# Reading a Nanobody Against an EB Domain, One Replacement at a Time

The target was an EB domain-containing protein from the flatworm Macrostomum lignano, a short, cysteine-rich chain that may be only one domain of the full protein. The binder was a nanobody of 117 residues. The poses and effects described here came from structure prediction, not from the bench, and real binding may look different.

Target sequence: SHVPATNTNNGPCLSCSHGWGRCFGRAICCHPHGGCRVGFGPDTAACRRLPAKVLGCGRVATACLGGKGRCASRGICCTADSCETTNGCKDVKFEVKR

Starting nanobody: QVQLQESGGGLVQPGGSLRLSCAASGSINSNIVAGWYRQAPGKQREPVAISVTEDDTEYAEPVKGRFTISRDNAQNKVYLQMNSLKPEDTAVYYCWLYDADLDAVSWGQGTQVTVSS

Backbone model:
Amino acid sequence: SHVPATNTNNGPCLSCSHGWGRCFGRAICCHPHGGCRVGFGPDTAACRRLPAKVLGCGRVATACLGGKGRCASRGICCTADSCETTNGCKDVKFEVKR
Amino acid sequence: QVQLQESGGGLVQPGGSLRLSCAASGSINSNIVAGWYRQAPGKQREPVAISVTEDDTEYAEPVKGRFTISRDNAQNKVYLQMNSLKPEDTAVYYCWLYDADLDAVSWGQGTQVTVSS
């Protein structure tokens, strides 16, 4: 496995869906403008290397739902376990800072 | 690209069992995430089971306690043991593999499972 042994704090920001998106939870793969793919299937398989309840790329994303979630895509706010539509999250970026 | 072939589907009475196999043309190892989807007529494809490792598995709620995913790395196969089958389990079952080293997904062609009384 190439997953680092130290992905414990909010987890690393992993790529998913062939580089299309970034992981926002073990079962959540999102693109800033392309929406989110949710569930335990091939589109989110790369994200299954994250620990449970870890936000992954959500650590650097704008907070939403009163701080309970992170902007994962335009108009979409995700917790580590689920996503919902929102009127916010209009300018989404979630590239990992060094 | 790894090719996948499912087998083991068929017609079975409610309460019966089937074991699906998914044969892979390449090696299955610890960097491979494996899973099963199913699609019933007129419905969207839905997840059934996933194996992240031999010891890290997850199941869709309707199949918990009845289905077991497993793998045989020596034979390059993934299995789905389906017990206590119900008519609601009738669907085409697809295996898939995700190779983390290649960041690549492969799908099988599907095998029909029909549960009818």

Residues were numbered sequentially along each chain. The target site combined a loop stretch, H18, R26, F40, G41 and P42, with helical residues A45, A46, R48 and R49. It was therefore a surface of two characters: greasy or small in the middle, with three arginines bringing positive charge. The starting nanobody had no placement on it that the model could commit to. Each variant below changed one binder residue and was compared with the parent, meaning the best design up to that point.

## 1. D103→W

The first variant replaced D103, in the binder's CDR3, with tryptophan. Within the binder, the D103→W change was predicted to decrease its affinity for the target. Neither the parent nor the variant had a trustworthy pose, so no contact could explain the drop. One possible reason is the loss of a negative charge facing a target rich in positive ones. The starting design remained the parent.

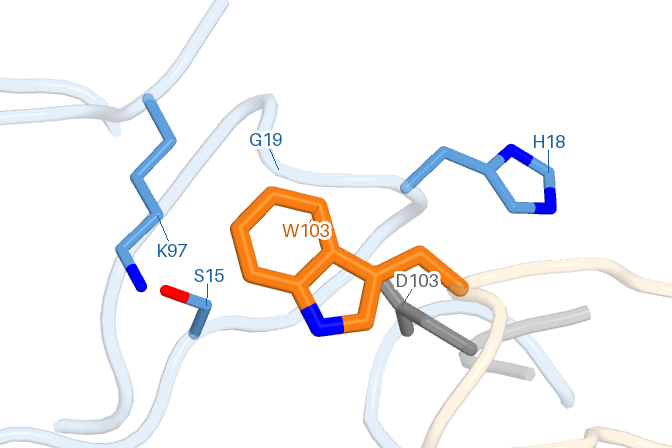
Close-up of D103→W, with the old side chain in gray, the new one in orange and target residues S15, H18, G19 and K97 in blue. Only one of the repeated predictions is pictured each time, with dashes for its possible hydrogen bonds; the description keeps to bonds found in a majority of the models.

## 2. Y98→I

Next came Y98, also in CDR3, replaced by isoleucine. If Y98→I were made, binding of this binder to the target would probably be compromised, according to the model. Again both poses were uncertain, and the contacts could not say why. The replacement kept a greasy side chain but gave up the aromatic ring and its hydroxyl, and either loss may have mattered. The parent was unchanged.

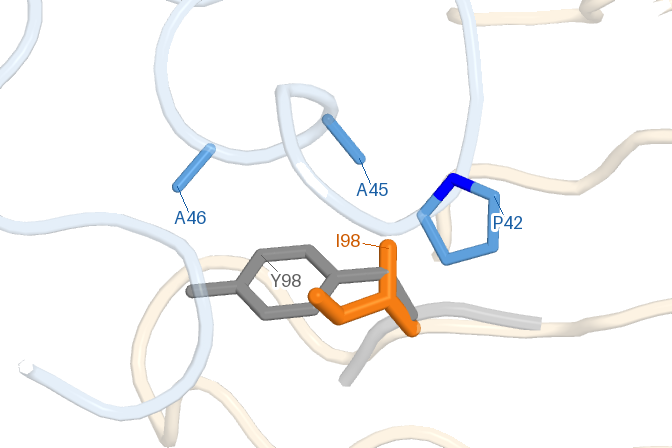
Close-up of Y98→I, with target residues P42, A45 and A46.

## 3. W96→E

This variant put glutamate in place of W96, near the start of CDR3. Honestly, the W96→E mutant looked like a step backward in the predictions. With no dependable pose on either side, the explanation stayed general: a large aromatic surface had been exchanged for a smaller, charged side chain, which would probably suit a greasy patch poorly. The starting design was kept.

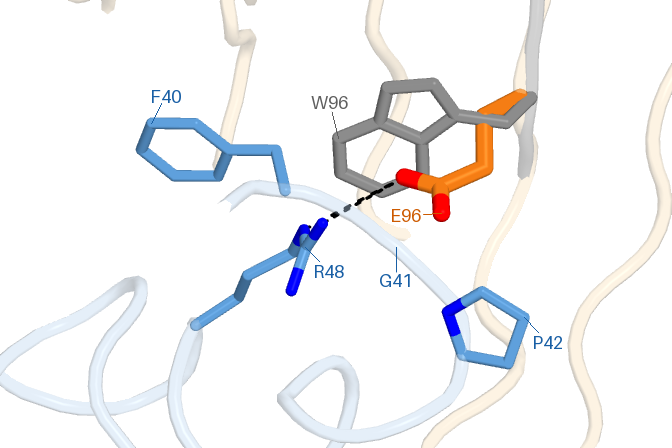
Close-up of W96→E, the old binder laid onto the new pose, with target residues F40, G41, P42 and R48.

## 4. A100→F

Here A100, in the middle of CDR3, became phenylalanine. Carrying A100→F, the binder was predicted to form an interaction with the target stronger than that of the running best. The alanine had no readable contacts, whereas F100 was modelled against the target's A46, R48 and R49. A broad aromatic ring probably covered the alanine and the arginine side chains in a way a single methyl group could not. This variant became the new parent.

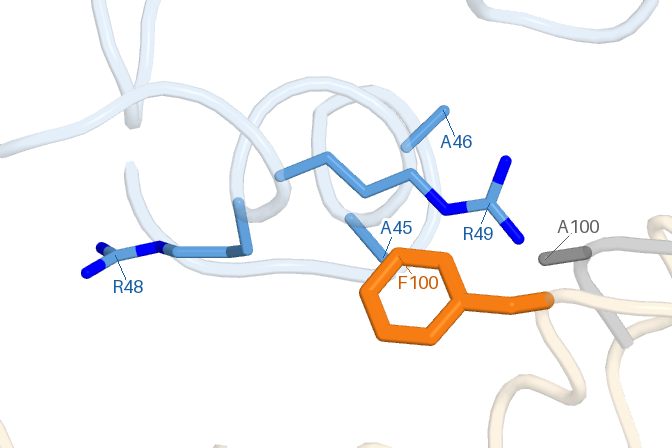
Close-up of A100→F, with target residues A45, A46, R48 and R49.

## 5. E58→W

The fifth variant exchanged E58, in CDR2, for tryptophan. For this binder, E58→W was predicted to hinder binding, and by a large margin. In the parent, E58 rested against the target's F40 and formed a salt bridge with R48. With tryptophan there, the model no longer settled on a pose. Tryptophan could still have offered F40 a surface, but it carried no charge for R48, which is the likeliest reason for the loss. The parent stayed.

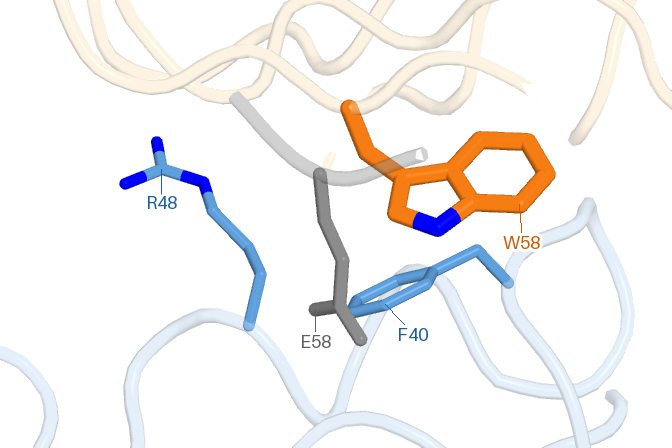
Close-up of E58→W, with target residues F40 and R48.

## 6. F100→L

Attention returned to CDR3, where F100 was replaced by leucine. Within the binder, the F100→L change was predicted to decrease its affinity for the target. F100 had been lying against A46, R48 and R49, and the leucine variant had no reliable pose. Leucine is greasy too, so greasiness alone was apparently not enough; the flat aromatic ring seems to have counted. F100 was retained.

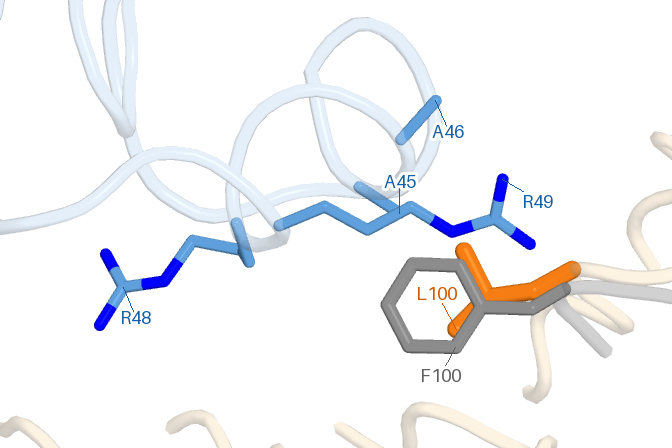
Close-up of F100→L, with target residues A45, A46, R48 and R49.

## 7. Y59→I

This variant placed isoleucine at Y59, in CDR2. If Y59→I were made, binding of this binder to the target would probably be untouched, the model suggested. Tyrosine had only grazed the target's F40, and isoleucine did the same. A side chain at the rim of the interface had little to lose, so its identity probably mattered little. The parent carried on with Y59.

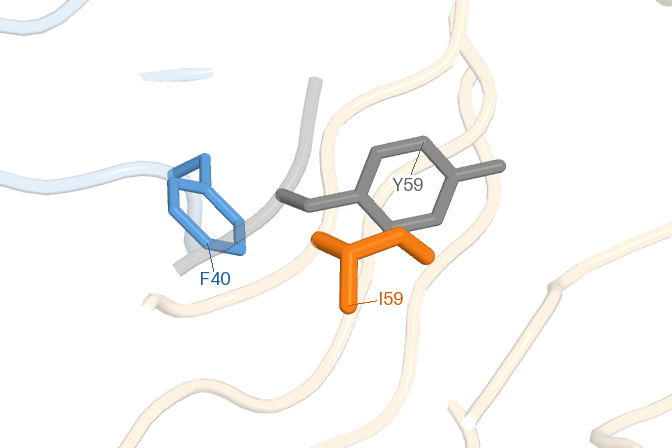
Close-up of Y59→I, with target residue F40.

## 8. E58→N

E58 came up again, this time replaced by asparagine. Honestly, the E58→N mutant looked like a step backward, and a large one, in the predictions. The parent's E58 touched F40 and was salt-bridged to R48; the variant had no dependable pose. Asparagine is polar but uncharged, so it could not replace that salt bridge. Together with the tryptophan result, this suggested that the negative charge was important in this parent, which was kept.

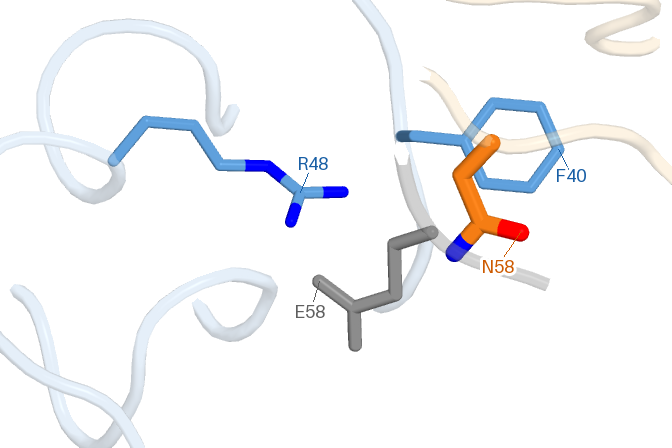
Close-up of E58→N, with target residues F40 and R48.

## 9. W96→L

At W96, in CDR3, the replacement was leucine. Carrying W96→L, the binder was predicted to form an interaction with the target far weaker than that of the running best. The parent now had a readable pose, in which W96 covered G41, P42 and A45. The leucine variant lost that pose. Leucine is greasy but much smaller, and probably could not cover the same patch. The parent held.

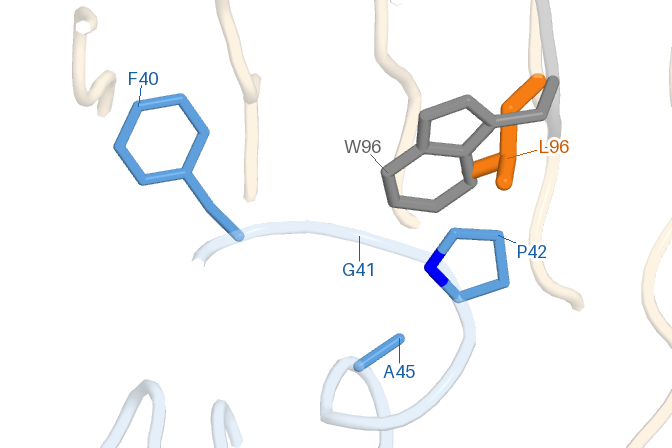
Close-up of W96→L, the variant laid onto the earlier design's pose, with target residues F40, G41, P42 and A45.

## 10. D56→Q

The tenth variant replaced D56, in CDR2, with glutamine. For this binder, D56→Q was predicted to hinder binding. D56 had formed a salt bridge with the target's R26, and the glutamine variant gave no firm pose. Glutamine can still hydrogen-bond, but it has no charge to pair with an arginine, which probably accounts for the drop. D56 stayed in the parent.

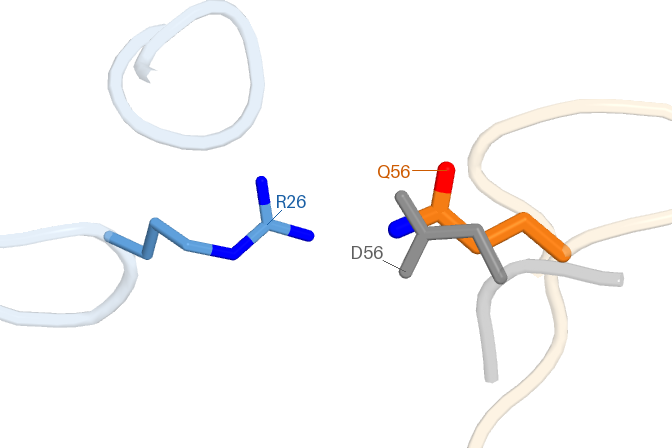
Close-up of D56→Q, with target residue R26.

## 11. V105→D

Late in CDR3, V105 was replaced by aspartate. Within the binder, the V105→D change was predicted to decrease its affinity for the target greatly. V105 had nestled against the target's P42, and the variant lost its defined pose. A charged side chain facing a nonpolar proline would pay a cost for giving up water, a plausible reason for the fall. The parent was unchanged.

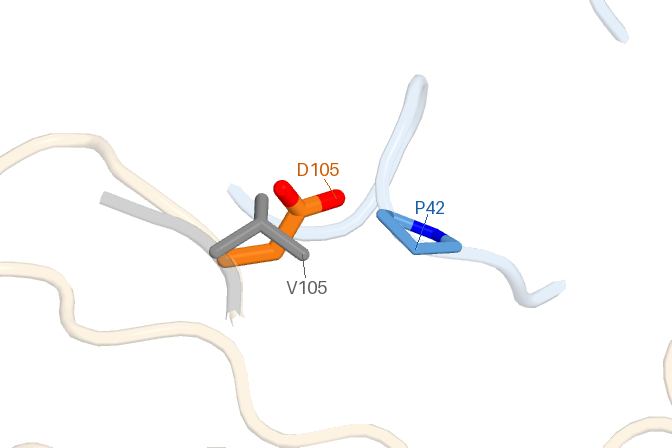
Close-up of V105→D, the variant laid onto the earlier design's pose, with target residue P42.

## 12. D101→I

Beside F100 in CDR3, D101 became isoleucine. If D101→I were made, binding of this binder to the target would probably be improved, by the model's reckoning. The contacts did not explain it: D101 had only brushed the target's R49, and I101 had no lasting contact at all. An effect within the loop itself is possible, but nothing here showed one. The variant became the new parent.

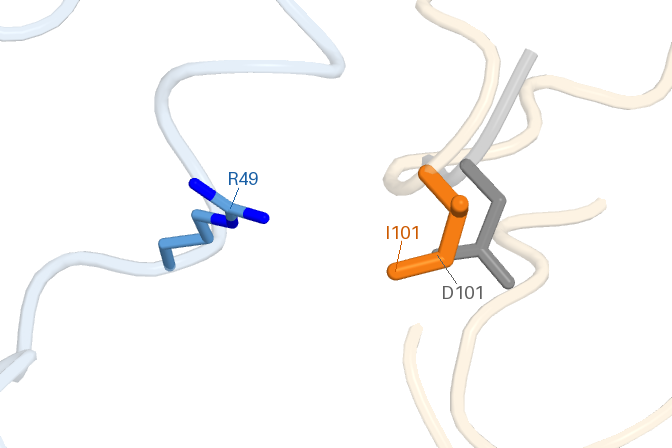
Close-up of D101→I, with target residue R49.

## 13. V52→I

This variant made a small change in CDR2, V52 to isoleucine. Honestly, the V52→I mutant looked like a large step backward in the predictions. V52 had sat against the target's R48, and the variant had no reliable pose. The two side chains are equally greasy in kind and differ by one carbon, so a tight fit at this spot is the natural suspicion. The parent kept its valine.

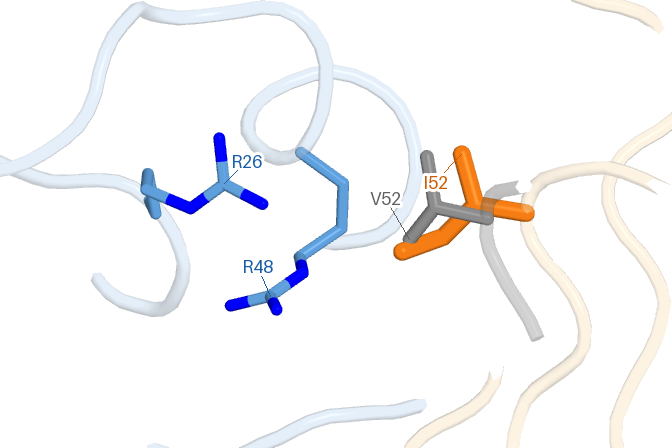
Close-up of V52→I, with target residues R26 and R48.

## 14. I50→E

Also in CDR2, I50 was replaced by glutamate. Carrying I50→E, the binder was predicted to form an interaction with the target stronger than that of the running best. I50 had leaned on F40 and R48. E50 kept the contact with F40, formed a salt bridge with R48, and hydrogen-bonded through its side chain to the backbone of G41. Elsewhere, the binder's V33 gained contact with R48, while E58 lost its salt bridge to that arginine. A negative charge close to R48 probably explains the gain. This was the new parent.

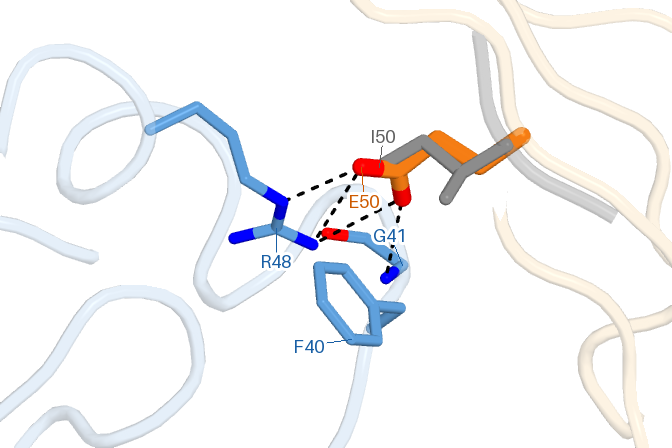
Close-up of I50→E, with target residues F40, G41 and R48.

## 15. D56→P

D56 was tried again, now as proline. For this binder, D56→P was predicted to hinder binding. The salt bridge from D56 to the target's R26 disappeared, and P56 made no lasting contact. The neighboring D55 picked up a salt bridge with R26, and V33 reached A45, yet these gains did not make up the difference. Proline's lack of charge, or its rigidity, may be to blame. The parent stayed.

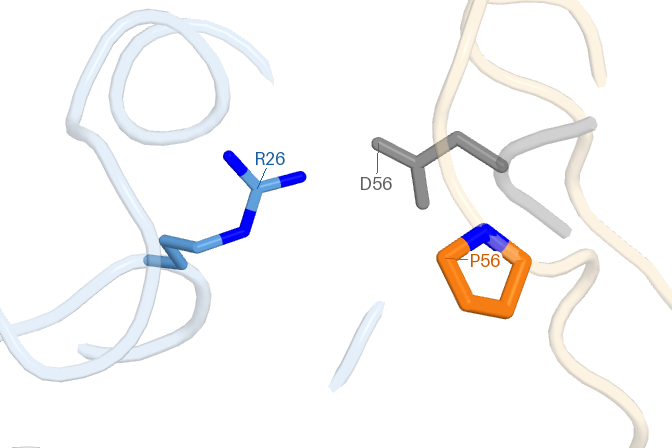
Close-up of D56→P, with target residue R26.

## 16. Y98→Q

In CDR3, Y98 was replaced by glutamine. Within the binder, the Y98→Q change was predicted to decrease its affinity for the target, and by a wide margin. Y98 had covered A45 and A46, and the variant had no settled pose. Glutamine is polar and has no ring, a poor match for two alanines. Isoleucine had also done worse here, so the aromatic ring itself probably mattered. Y98 was kept.

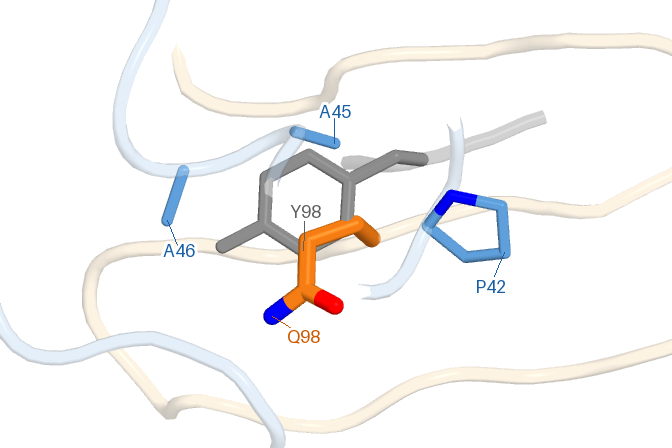
Close-up of Y98→Q, with target residues P42, A45 and A46.

## 17. E58→W

The E58 to tryptophan replacement was repeated, now in a parent carrying E50. If E58→W were made in this setting, binding of this binder to the target would probably be improved, the model indicated. E58 had been touching only F40, and W58 touched F40 as well; D103 also gained contact with the target's H18. The earlier failure came when E58 held the salt bridge to R48. With E50 now holding it, position 58 was probably free to offer F40 an aromatic surface. The variant became the parent.

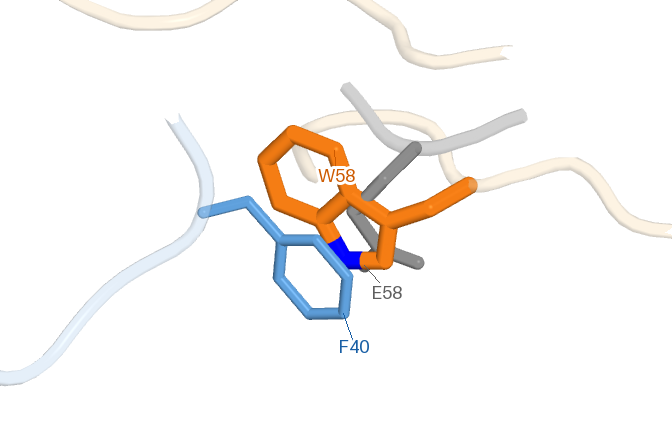
Close-up of E58→W, with target residue F40.

## 18. F100→Y

F100, in CDR3, was replaced by tyrosine. Honestly, the F100→Y mutant looked like a wash in the predictions. F100 had lain against A46, R48 and R49; Y100 kept A46 and R49 but lost R48. Tyrosine preserved the aromatic ring, which probably explains why so little changed. The parent kept its phenylalanine.

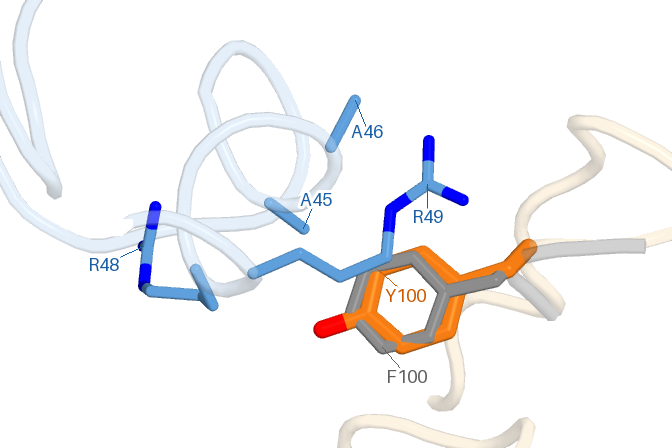
Close-up of F100→Y, with target residues A45, A46, R48 and R49.

## 19. E50→W

In CDR2, E50 was replaced by tryptophan. Carrying E50→W, the binder was predicted to form an interaction with the target far weaker than that of the running best. E50's salt bridge with R48 and its hydrogen bond to the G41 backbone were gone, and no trustworthy pose replaced them. With W58 already in place, nothing obvious remained to pair with R48's charge, though tryptophan's bulk may also have contributed. The parent stood.

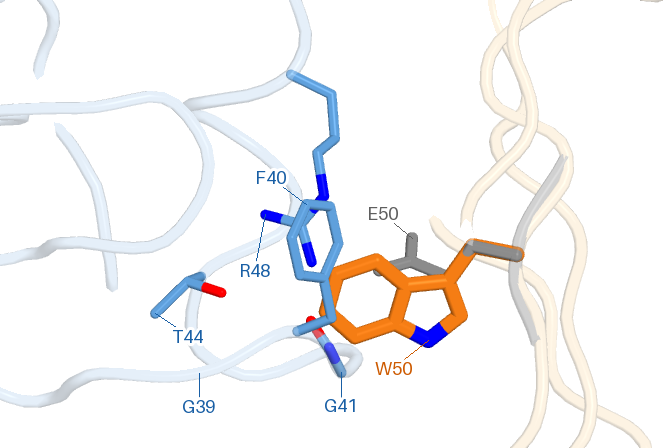
Close-up of E50→W, the variant laid onto the earlier design's pose, with target residues G39, F40, G41, T44 and R48.

## The design that came out ahead

The overall best was the variant from the second E58→W trial, which carried A100→F, D101→I, I50→E and E58→W together. It was predicted to bind far better than the starting nanobody, with a pose the model held confidently.

Final nanobody: QVQLQESGGGLVQPGGSLRLSCAASGSINSNIVAGWYRQAPGKQREPVAESVTEDDTWYAEPVKGRFTISRDNAQNKVYLQMNSLKPEDTAVYYCWLYDFILDAVSWGQGTQVTVSS

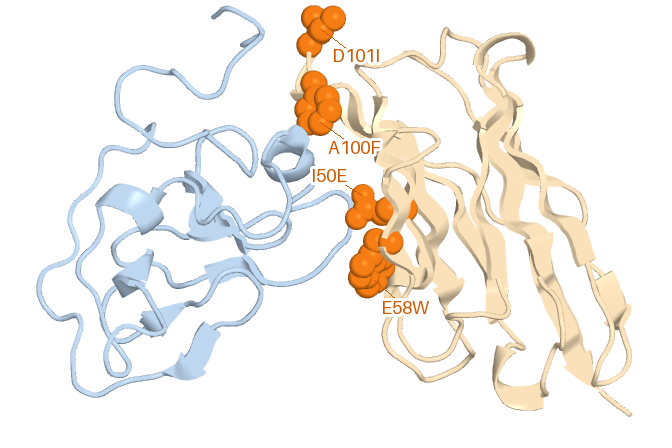
The whole final complex, with the target in pale blue, the binder in pale orange and the side chains that differ from the start as orange spheres.

## What this target wants from a binder

The predictions favor a binder that meets the greasy middle of the site with aromatics and its arginines with acids. In CDR3, W96 covered G41, P42 and A45, Y98 covered A45 and A46, and F100 reached A46, R48 and R49. Smaller or polar replacements did worse at 96 and 98. At 100, alanine and leucine fell short, while tyrosine did about as well as phenylalanine.

For the charges, the predictions favor an acid at 56 for R26, and one near R48. That second acid could sit at 58 or at 50, but the designs did poorly when it was removed with no other in place. Once E50 held R48, tryptophan at 58 became the better partner for F40. Charge placement is best judged across the whole interface, not one position at a time.

Valine suited positions 52 and 105: even isoleucine was too much at 52, and aspartate failed against P42 at 105. D103 contacted H18 in the final model, with hydrogen bonds from both its backbone and its side chain; its one replacement, tryptophan, fared worse, though in a parent without a clear pose. V33, Y37 and W107 also touched the target but were never varied, so their importance is open. The benefit of isoleucine at 101 remains unexplained, and position 59 seemed tolerant.

What the predictions advise against is uncharged side chains opposite R26, leaving R48 without an acid, charge against P42, and trimming the CDR3 aromatics.